The starting design was a nanobody of 123 residues, directed against a DUF488 domain-containing protein from Nitrospirota.

Target sequence: MRLITRSFDNIPPEDQGYTVYAISTTKPQRYRDVTILWLFVPTYDAQIEYNKTKDSNKLNERMITILKHRASAIEDWVKSNSNAKICLVCWENLASCHRKLVADAIREAGEKAGVSVIVDIG

Starting nanobody: QVQLVESGGGLVQAGGSLRLSCAASGRTFSESALAWFRQAPGKEREFVAAVYPERFTDYADSVKGRFTISRDNAKNTVFLQMNSLKPEDTAVYYCAAKVPVDTGDYYGLQQYWGQGTQVTVSS

Predicted complex (target, then binder):
Amino acid sequence: MRLITRSFDNIPPEDQGYTVYAISTTKPQRYRDVTILWLFVPTYDAQIEYNKTKDSNKLNERMITILKHRASAIEDWVKSNSNAKICLVCWENLASCHRKLVADAIREAGEKAGVSVIVDIG
Amino acid sequence: QVQLVESGGGLVQAGGSLRLSCAASGRTFSESALAWFRQAPGKEREFVAAVYPERFTDYADSVKGRFTISRDNAKNTVFLQMNSLKPEDTAVYYCAAKVPVDTGDYYGLQQYWGQGTQVTVSS
Repeated sequence: MRLITRSFDNIPPEDQGYTVYAISTTKPQRYRDVTILWLFVPTYDAQIEYNKTKDSNKLNERMITILKHRASAIEDWVKSNSNAKICLVCWENLASCHRKLVADAIREAGEKAGVSVIVDIG
Repeated sequence: QVQLVESGGGLVQAGGSLRLSCAASGRTFSESALAWFRQAPGKEREFVAAVYPERFTDYADSVKGRFTISRDNAKNTVFLQMNSLKPEDTAVYYCAAKVPVDTGDYYGLQQYWGQGTQVTVSS
């Protein structure tokens, strides 16, 4: 598997062969047809808490727990995509975007599954 | 663009069960995250359960093991099976659909809400 993470402003050209998924709950209108991969989206209660507090550190702590609870589903997803080129996108903003946490969870799942995962976080 | 109508609420004794239904109309139900929320008198609306297009589910800790959310995409319906009901489950229950918006907001809460259905659990 080759995994990249990007913002919506930096989606690679189609001829590079990446399958693109959004891991945000919102998308720019020009990318309305990009599929949301809900497996990597924070739970509703985590989203609500973040909207009240704007505390990205607490959101990241919640996201770590969420990804641990989803670990079996992530491992299955990695096995099913072992030869894929995948781009995960969210909104540009952040030192602390959860796409880094997601990339780390996918790398860990690949190690457990015996799947090579090459990661480029952007 | 999305309309949501809840049904199935009522009065039940503690330990009893209820099944809530939410009929949805409008766009792209099968691509939406669907959820139940509840609001007790004098409290803020709180998350209960969600079901996603990938068919995995999330639950609030207070209902985990007692409530089951499900969806029937052919009928555009989301369900909440509530077992082992407690007086603290007394609330108005709202169906919600999360719809993507073009705002630049990382975790926008642009949701469509139903009108709610009352659940009352007597001790």

All structures and binding outcomes described here were computed, and none was measured. Residues are numbered sequentially along each chain, not by an antibody scheme.

The nanobody's CDR1 and CDR2 gathered around target W38, a loop residue, while its D58 formed a salt bridge with target R70. Target Y44, on a helix, lay against framework and CDR side chains, including K98. CDR3 reached further, placing Y106 by target W91 and H98, and Y107 by target Q47 and Y50. This design served as the first lead.

## Trial 1: positions 35 and 56

Once A to L at position 35 and F to V at position 56 were introduced, the nanobody was predicted to bind neither more nor less tightly, and the starting design remained the lead. In CDR1, leucine met target Y44 as alanine had. In CDR2, the smaller valine kept target L39 and R70 but no longer reached W38. The pose shifted, and new CDR3 contacts may have offset the losses.

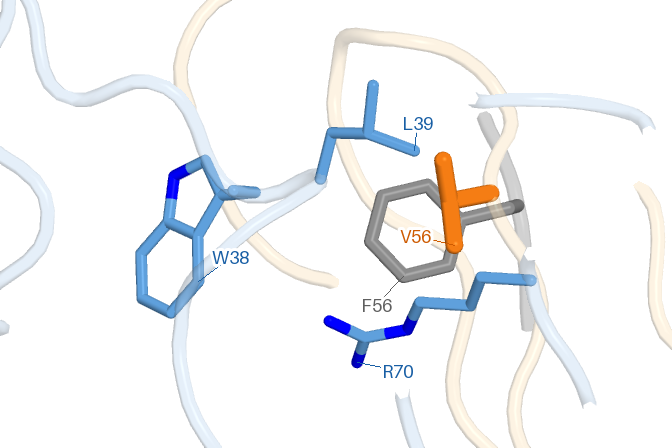
F to V at position 56 beside target W38, L39 and R70, with the old side chain gray, the new one orange and target residues blue. In every panel, a dashed line is a polar contact in that particular model; the text counts only contacts that most of the models share.

## Trial 2: positions 50 and 58

Together, A to F at position 50 and D to Y at position 58 probably left the nanobody binding less tightly than the current lead, according to the prediction. In CDR2, A50 had touched target Y44, and D58 had paired with target R70. The variant could not be placed reliably, so its contacts are unknown. Crowding by the rings and loss of the charge are both plausible causes.

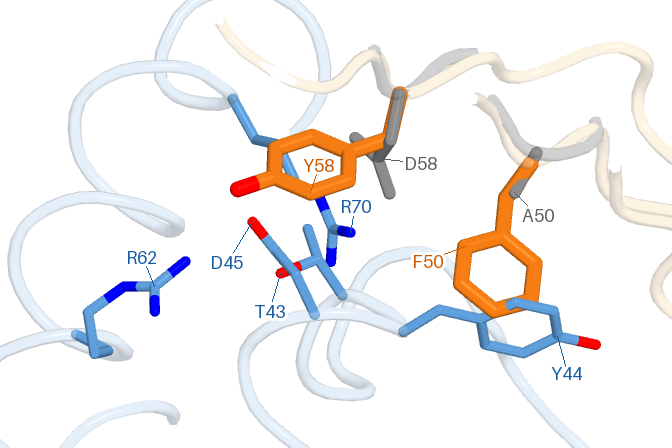
A to F at position 50 and D to Y at position 58, laid onto the earlier pose near target T43, Y44 and R70.

## Trial 3: position 109

L to V at position 109 made no appreciable difference to predicted binding and was not kept. The CDR3 leucine had rested against target N51, whereas the shorter valine only grazed target T25. That contact between a hydrocarbon and a polar side chain apparently contributed little.

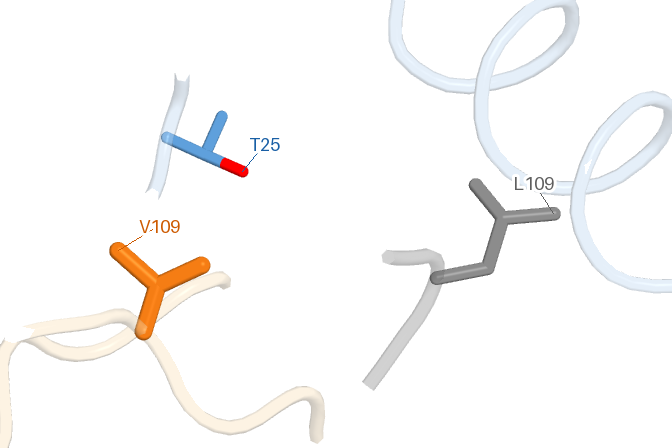
L to V at position 109 near target T25, with the old binder laid onto the new pose.

## Trial 4: positions 50 and 102

Applied to the current lead, A to G at position 50 and D to K at position 102 were predicted to be neutral for binding, and neither was retained. Glycine gave up the contact with target Y44. In CDR3, aspartate had touched target P28 and hydrogen-bonded to the backbone of Q29, while lysine simply lay against Q29. The pose shifted and CDR3 found new backbone hydrogen bonds to target K27 and Q29, perhaps compensating.

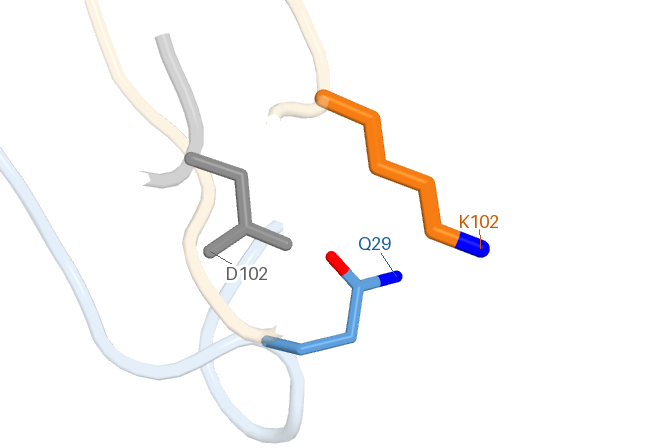
D to K at position 102 beside target Q29, with the old binder laid onto the new pose.

## Trial 5: positions 31 and 107

With E to D at position 31 and Y to F at position 107 included, the nanobody was expected to outbind the current lead, and it took over that role. In CDR1, E31 had only brushed target W38, and D31 made no lasting contact. Phenylalanine kept the tyrosine's neighbors, target P42, Q47, Y50 and L59, while its backbone hydrogen bond moved from target N51 to T25. Binder G108 took up the bond to N51. A ring without a hydroxyl may have suited this partly nonpolar site, but the substitutions were not tested separately.

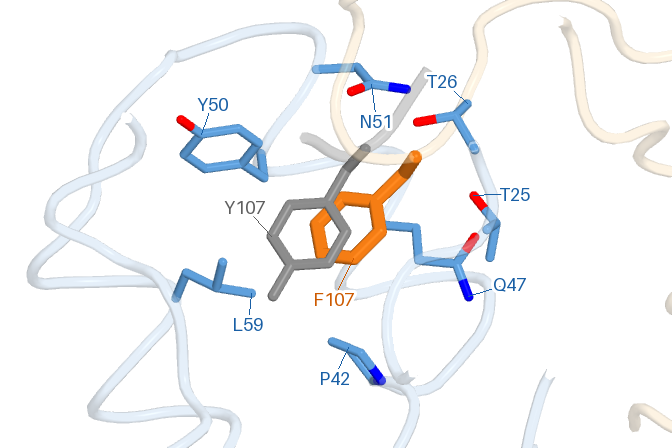
Y to F at position 107 among target T25, P42, Q47, Y50, N51 and L59.

## Trial 6: position 104

Once G to S at position 104 was introduced, the nanobody became a weaker binder in the model, and the substitution was dropped. Both residues made only glancing contact with target W91. However, the backbone hydrogen bonds from binder F107 to target T25 and from binder G108 to target N51 disappeared. Glycine permits backbone angles that serine disfavors, so the cost may have come from reshaping CDR3.

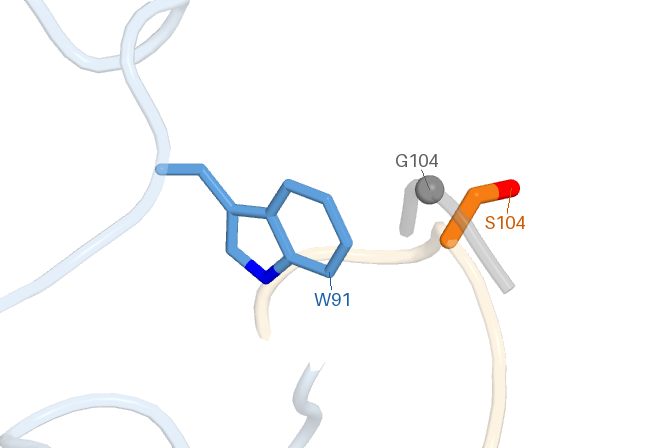
G to S at position 104 beside target W91.

## Trial 7: position 98

K to L at position 98 left the nanobody with much tighter predicted binding, and the variant became the current lead. Lysine, at the base of CDR3, had lain against target Y44 and hydrogen-bonded to Y44 and Q47. Leucine kept only the nonpolar contact with Y44, while binder P100 settled against target T25, I36 and W38. The lysine's hydrogen bonds were evidently dispensable, and the gain may have come from better seating of the loop.

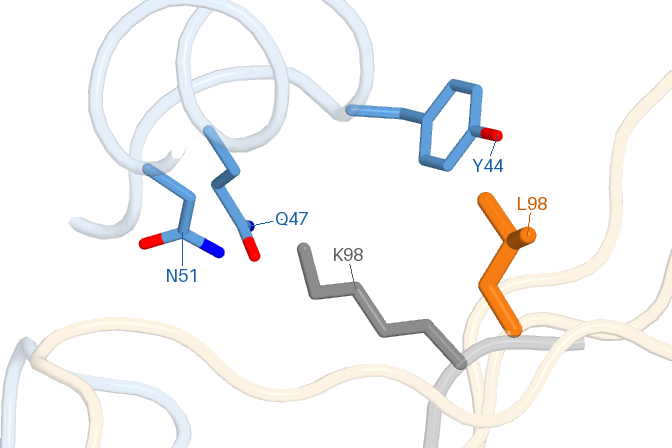
K to L at position 98 near target Y44, Q47 and N51.

## Trial 8: positions 100 and 111

P to Q at position 100 with Q to E at position 111 severely impaired predicted binding, and both were discarded. The proline's snug fit gave way to a glutamine that only skimmed target K27 and I36. Binder Q111 had touched and hydrogen-bonded to target Y44, whereas glutamate lay against the nonpolar target I48. The pose shifted, and CDR3 lost polar links to target T26, K27 and K54. Losing a rigid ring and placing a charge beside a hydrocarbon could each have contributed.

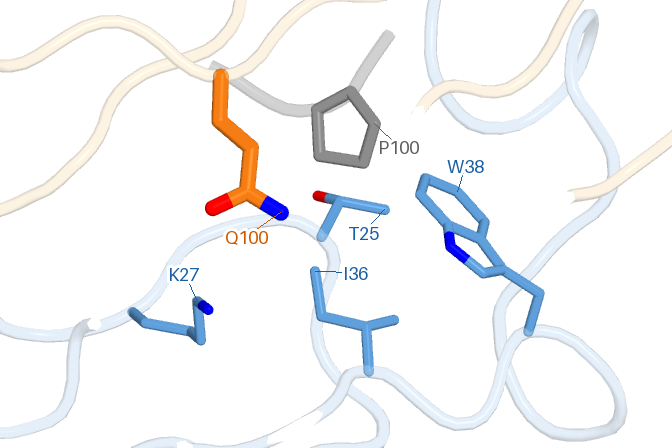
P to Q at position 100 near target T25, K27, I36 and W38.

## Trial 9: positions 54 and 58

Applied to the current lead, E to Q at position 54 and D to E at position 58 were predicted to be detrimental to binding, so the lead stood. Glutamine kept the hydrogen bond to the backbone of target W38 and added one to that of I36, but no longer nestled against W38. E58 preserved the salt bridge to target R70. These modest changes do not clearly explain the decline.

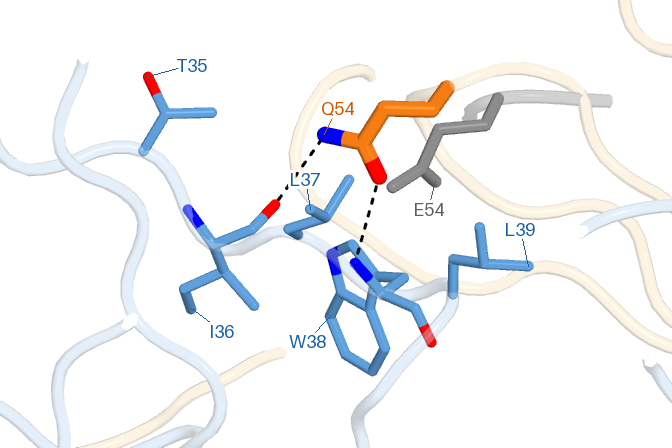
E to Q at position 54 beside target I36, L37, W38 and L39.

## Trial 10: position 52

With Y to N at position 52, the nanobody was expected to bind far less well than the current lead, which was retained. The CDR2 tyrosine had lain against target W38. Asparagine still touched W38 and also reached target Y44, but binder A33 and P53 both lost contact with W38. The large aromatic ring probably helped organize the cluster around the tryptophan in a way a small amide could not.

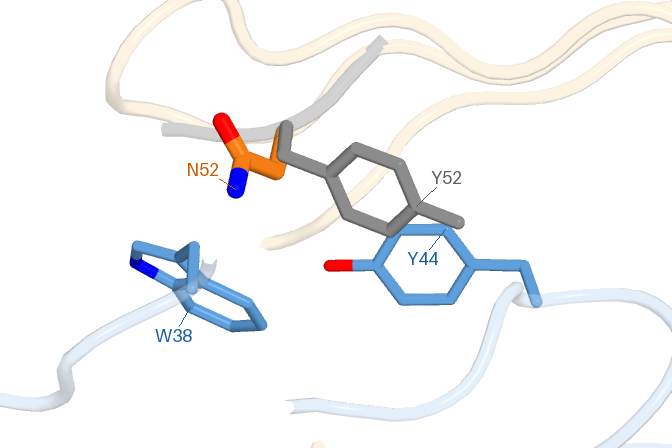
Y to N at position 52 near target W38 and Y44, with the old binder laid onto the new pose.

## Trial 11: positions 103 and 106

Once T to Q at position 103 and Y to H at position 106 were introduced, modelled binding was essentially unchanged, as was the lead. Position 103 stayed at the fringe of target T26. Histidine kept target Y50 and W91 but lost S24, C90 and H98. It gained backbone hydrogen bonds with target T25 and T26, and binder F107 took over contact with target H98, which may have balanced the smaller ring.

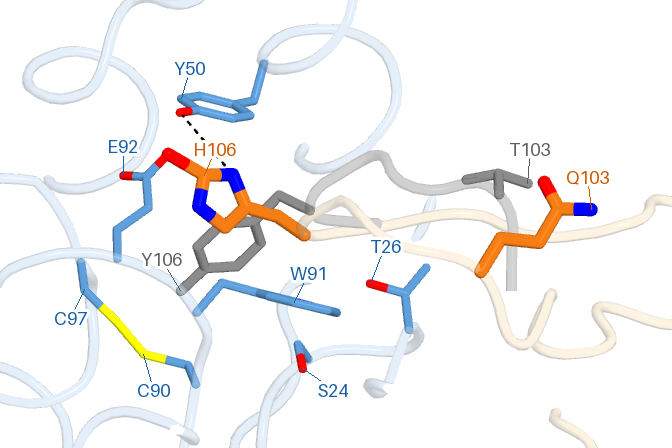
T to Q at position 103 and Y to H at position 106 near target S24, T26, Y50 and W91.

## Trial 12: positions 107 and 111

F to Y at position 107 with Q to K at position 111 left the nanobody with weaker predicted binding, and the pair was set aside. Lysine reproduced the glutamine's contacts with target Y44. Tyrosine lost target L59 and hydrogen-bonded to target H98, while binder Y106 lost its own bond to that histidine. The tyrosines may have competed for one partner, although the added charge could also have mattered.

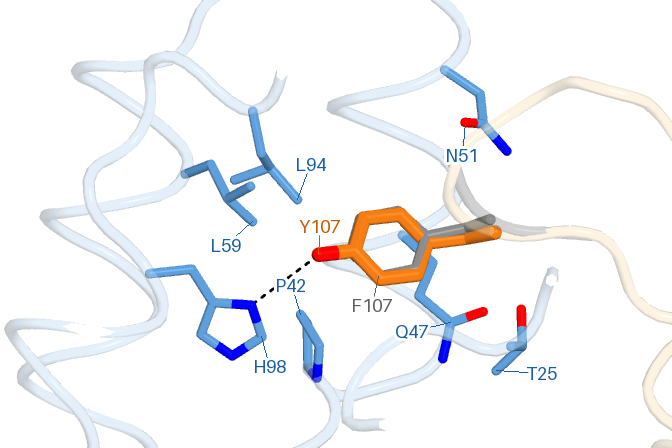
F to Y at position 107 near target P42, Q47, N51, L59 and H98.

## Trial 13: positions 98 and 107

L to R at position 98 with F to Y at position 107 improved predicted binding, giving a new lead. Arginine kept target Y44, reached W38 and hydrogen-bonded to the backbone of P42. Its flat guanidinium group suits aromatic surroundings while also donating hydrogen bonds. Tyrosine left target P42, Q47 and L59 to lie along Y50, N51 and K54, and binder Y52 gained a hydrogen bond to target R70. Since the same tyrosine substitution accompanied a decline in trial 12, arginine is the likelier contributor, though it was not tested alone.

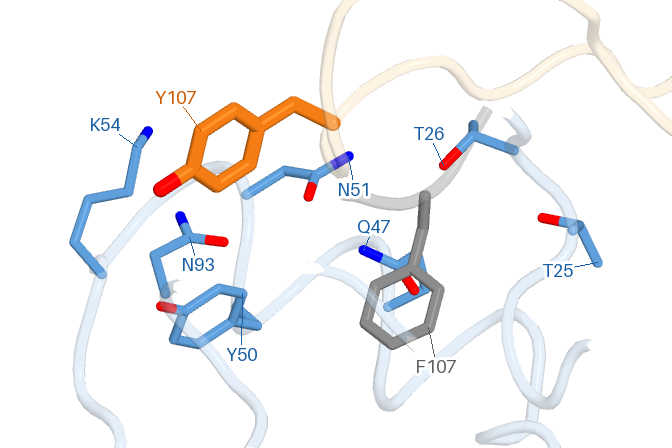
F to Y at position 107 near target Q47, Y50, N51 and K54.

## Trial 14: positions 58 and 105

Applied to the current lead, D to E at position 58 and D to G at position 105 were predicted to be neutral for binding and were not adopted. Glutamate maintained the salt bridge to target R70. Glycine kept the hydrogen bond to target T26, which ran through the binder's backbone and so needed no side chain.

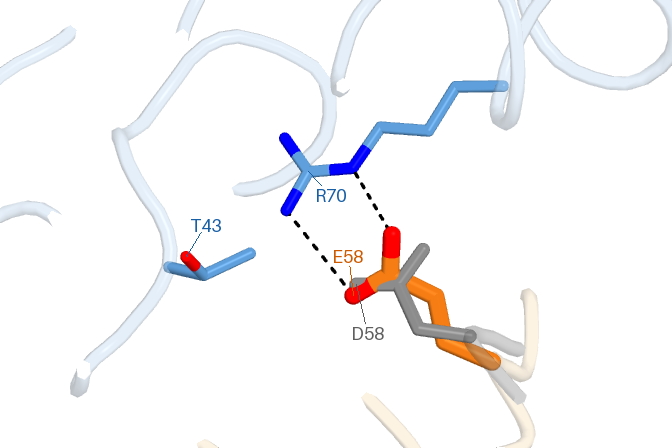
D to E at position 58 beside target T43 and R70.

## Trial 15: positions 33 and 52

With A to M at position 33 and Y to N at position 52, the nanobody was expected to bind less well than the current lead, and both were rejected. Methionine extended beyond target W38 to T43, Y44 and Q47. Asparagine still touched W38 but lacked the tyrosine's hydrogen bond to target R70. The pose shifted, and binder D31 and E54 lost hydrogen bonds to W38. As in trial 10, removing the ring seemed to loosen the hold on that tryptophan.

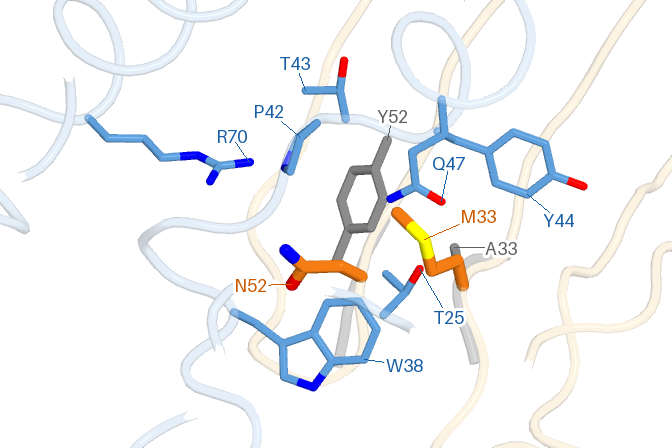
A to M at position 33 and Y to N at position 52 near target W38, Y44 and R70, with the old binder laid onto the new pose.

## Trial 16: position 58

Once D to E at position 58 was introduced alone, the nanobody was computed to be neither a tighter nor a weaker binder, and the lead kept its aspartate. Either acid reached target R70. This suggests that E to Q at position 54 caused the decline in trial 9, although that trial used an earlier lead.

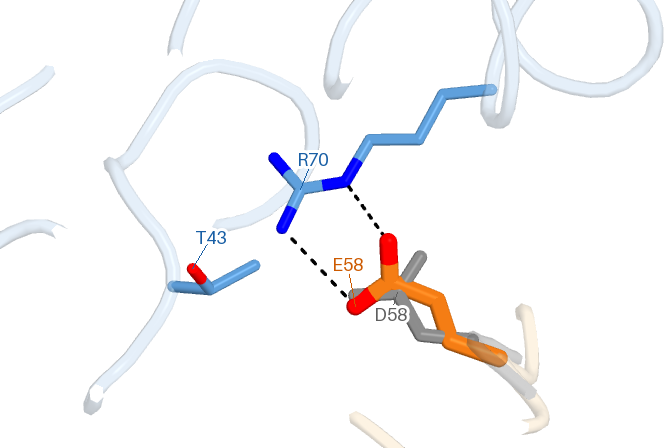
D to E at position 58 near target T43 and R70.

## Trial 17: positions 102 and 105

D to G at position 102 with D to T at position 105 left the nanobody with far weaker predicted binding, and the current lead stood. Glycine lost the aspartate's contact with target R32. The backbone at position 105 bonded to target Q29 instead of T26, the pose shifted, and binder V101 lost its backbone pairing with target T25 and K27. Each aspartate had been replaced in an earlier trial without predicted cost, so these particular replacements probably disturbed the loop's shape.

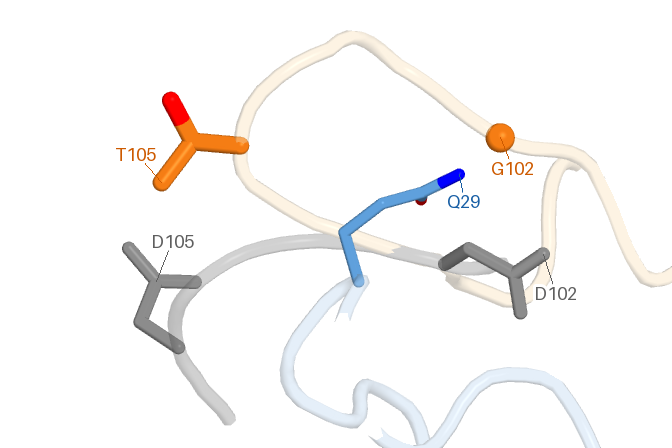
D to G at position 102 and D to T at position 105 near target Q29, with the old binder laid onto the new pose.

## The resulting design

The best design was that of trial 13, with a confidently modelled interface and far better predicted binding than the start. Position 107 had returned to tyrosine, leaving only E to D at position 31 and K to R at position 98.

Final nanobody: QVQLVESGGGLVQAGGSLRLSCAASGRTFSDSALAWFRQAPGKEREFVAAVYPERFTDYADSVKGRFTISRDNAKNTVFLQMNSLKPEDTAVYYCAARVPVDTGDYYGLQQYWGQGTQVTVSS

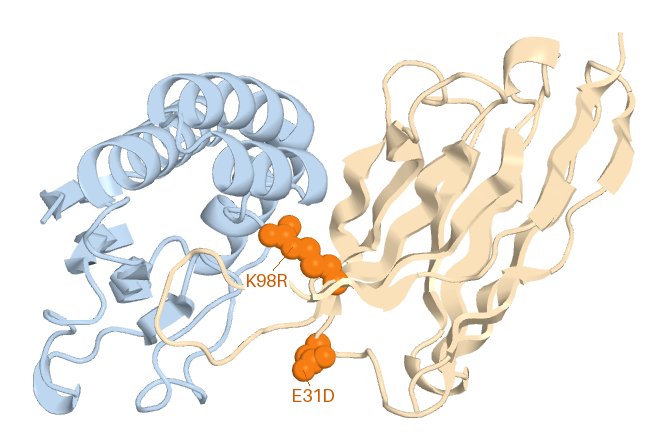
The whole final complex, with the target pale blue, the binder pale orange and side chains that differ from the start as orange spheres.

## What the target wants

The predictions favored a binder that enclosed target W38 and Y44. At binder position 98, leucine improved on lysine, and arginine in the best design spanned both rings. Around W38, the favored residues were tyrosine at binder position 52 and, on evidence from paired substitutions, glutamate at 54 and proline at 100. Either acid at position 58 served target R70.

Along target T25 to K27, the predictions favored a CDR3 shaped for backbone hydrogen bonding, with glycine at 104. Aromatic residues at binder positions 106 and 107 covered target Y50, with some latitude in the choice of ring.

The predictions disfavored asparagine at 52, serine at 104, and paired aromatic substitutions at 50 and 58. The largest predicted losses accompanied a loosened cluster around target W38 or a displaced CDR3, and new contacts elsewhere did not make up for them.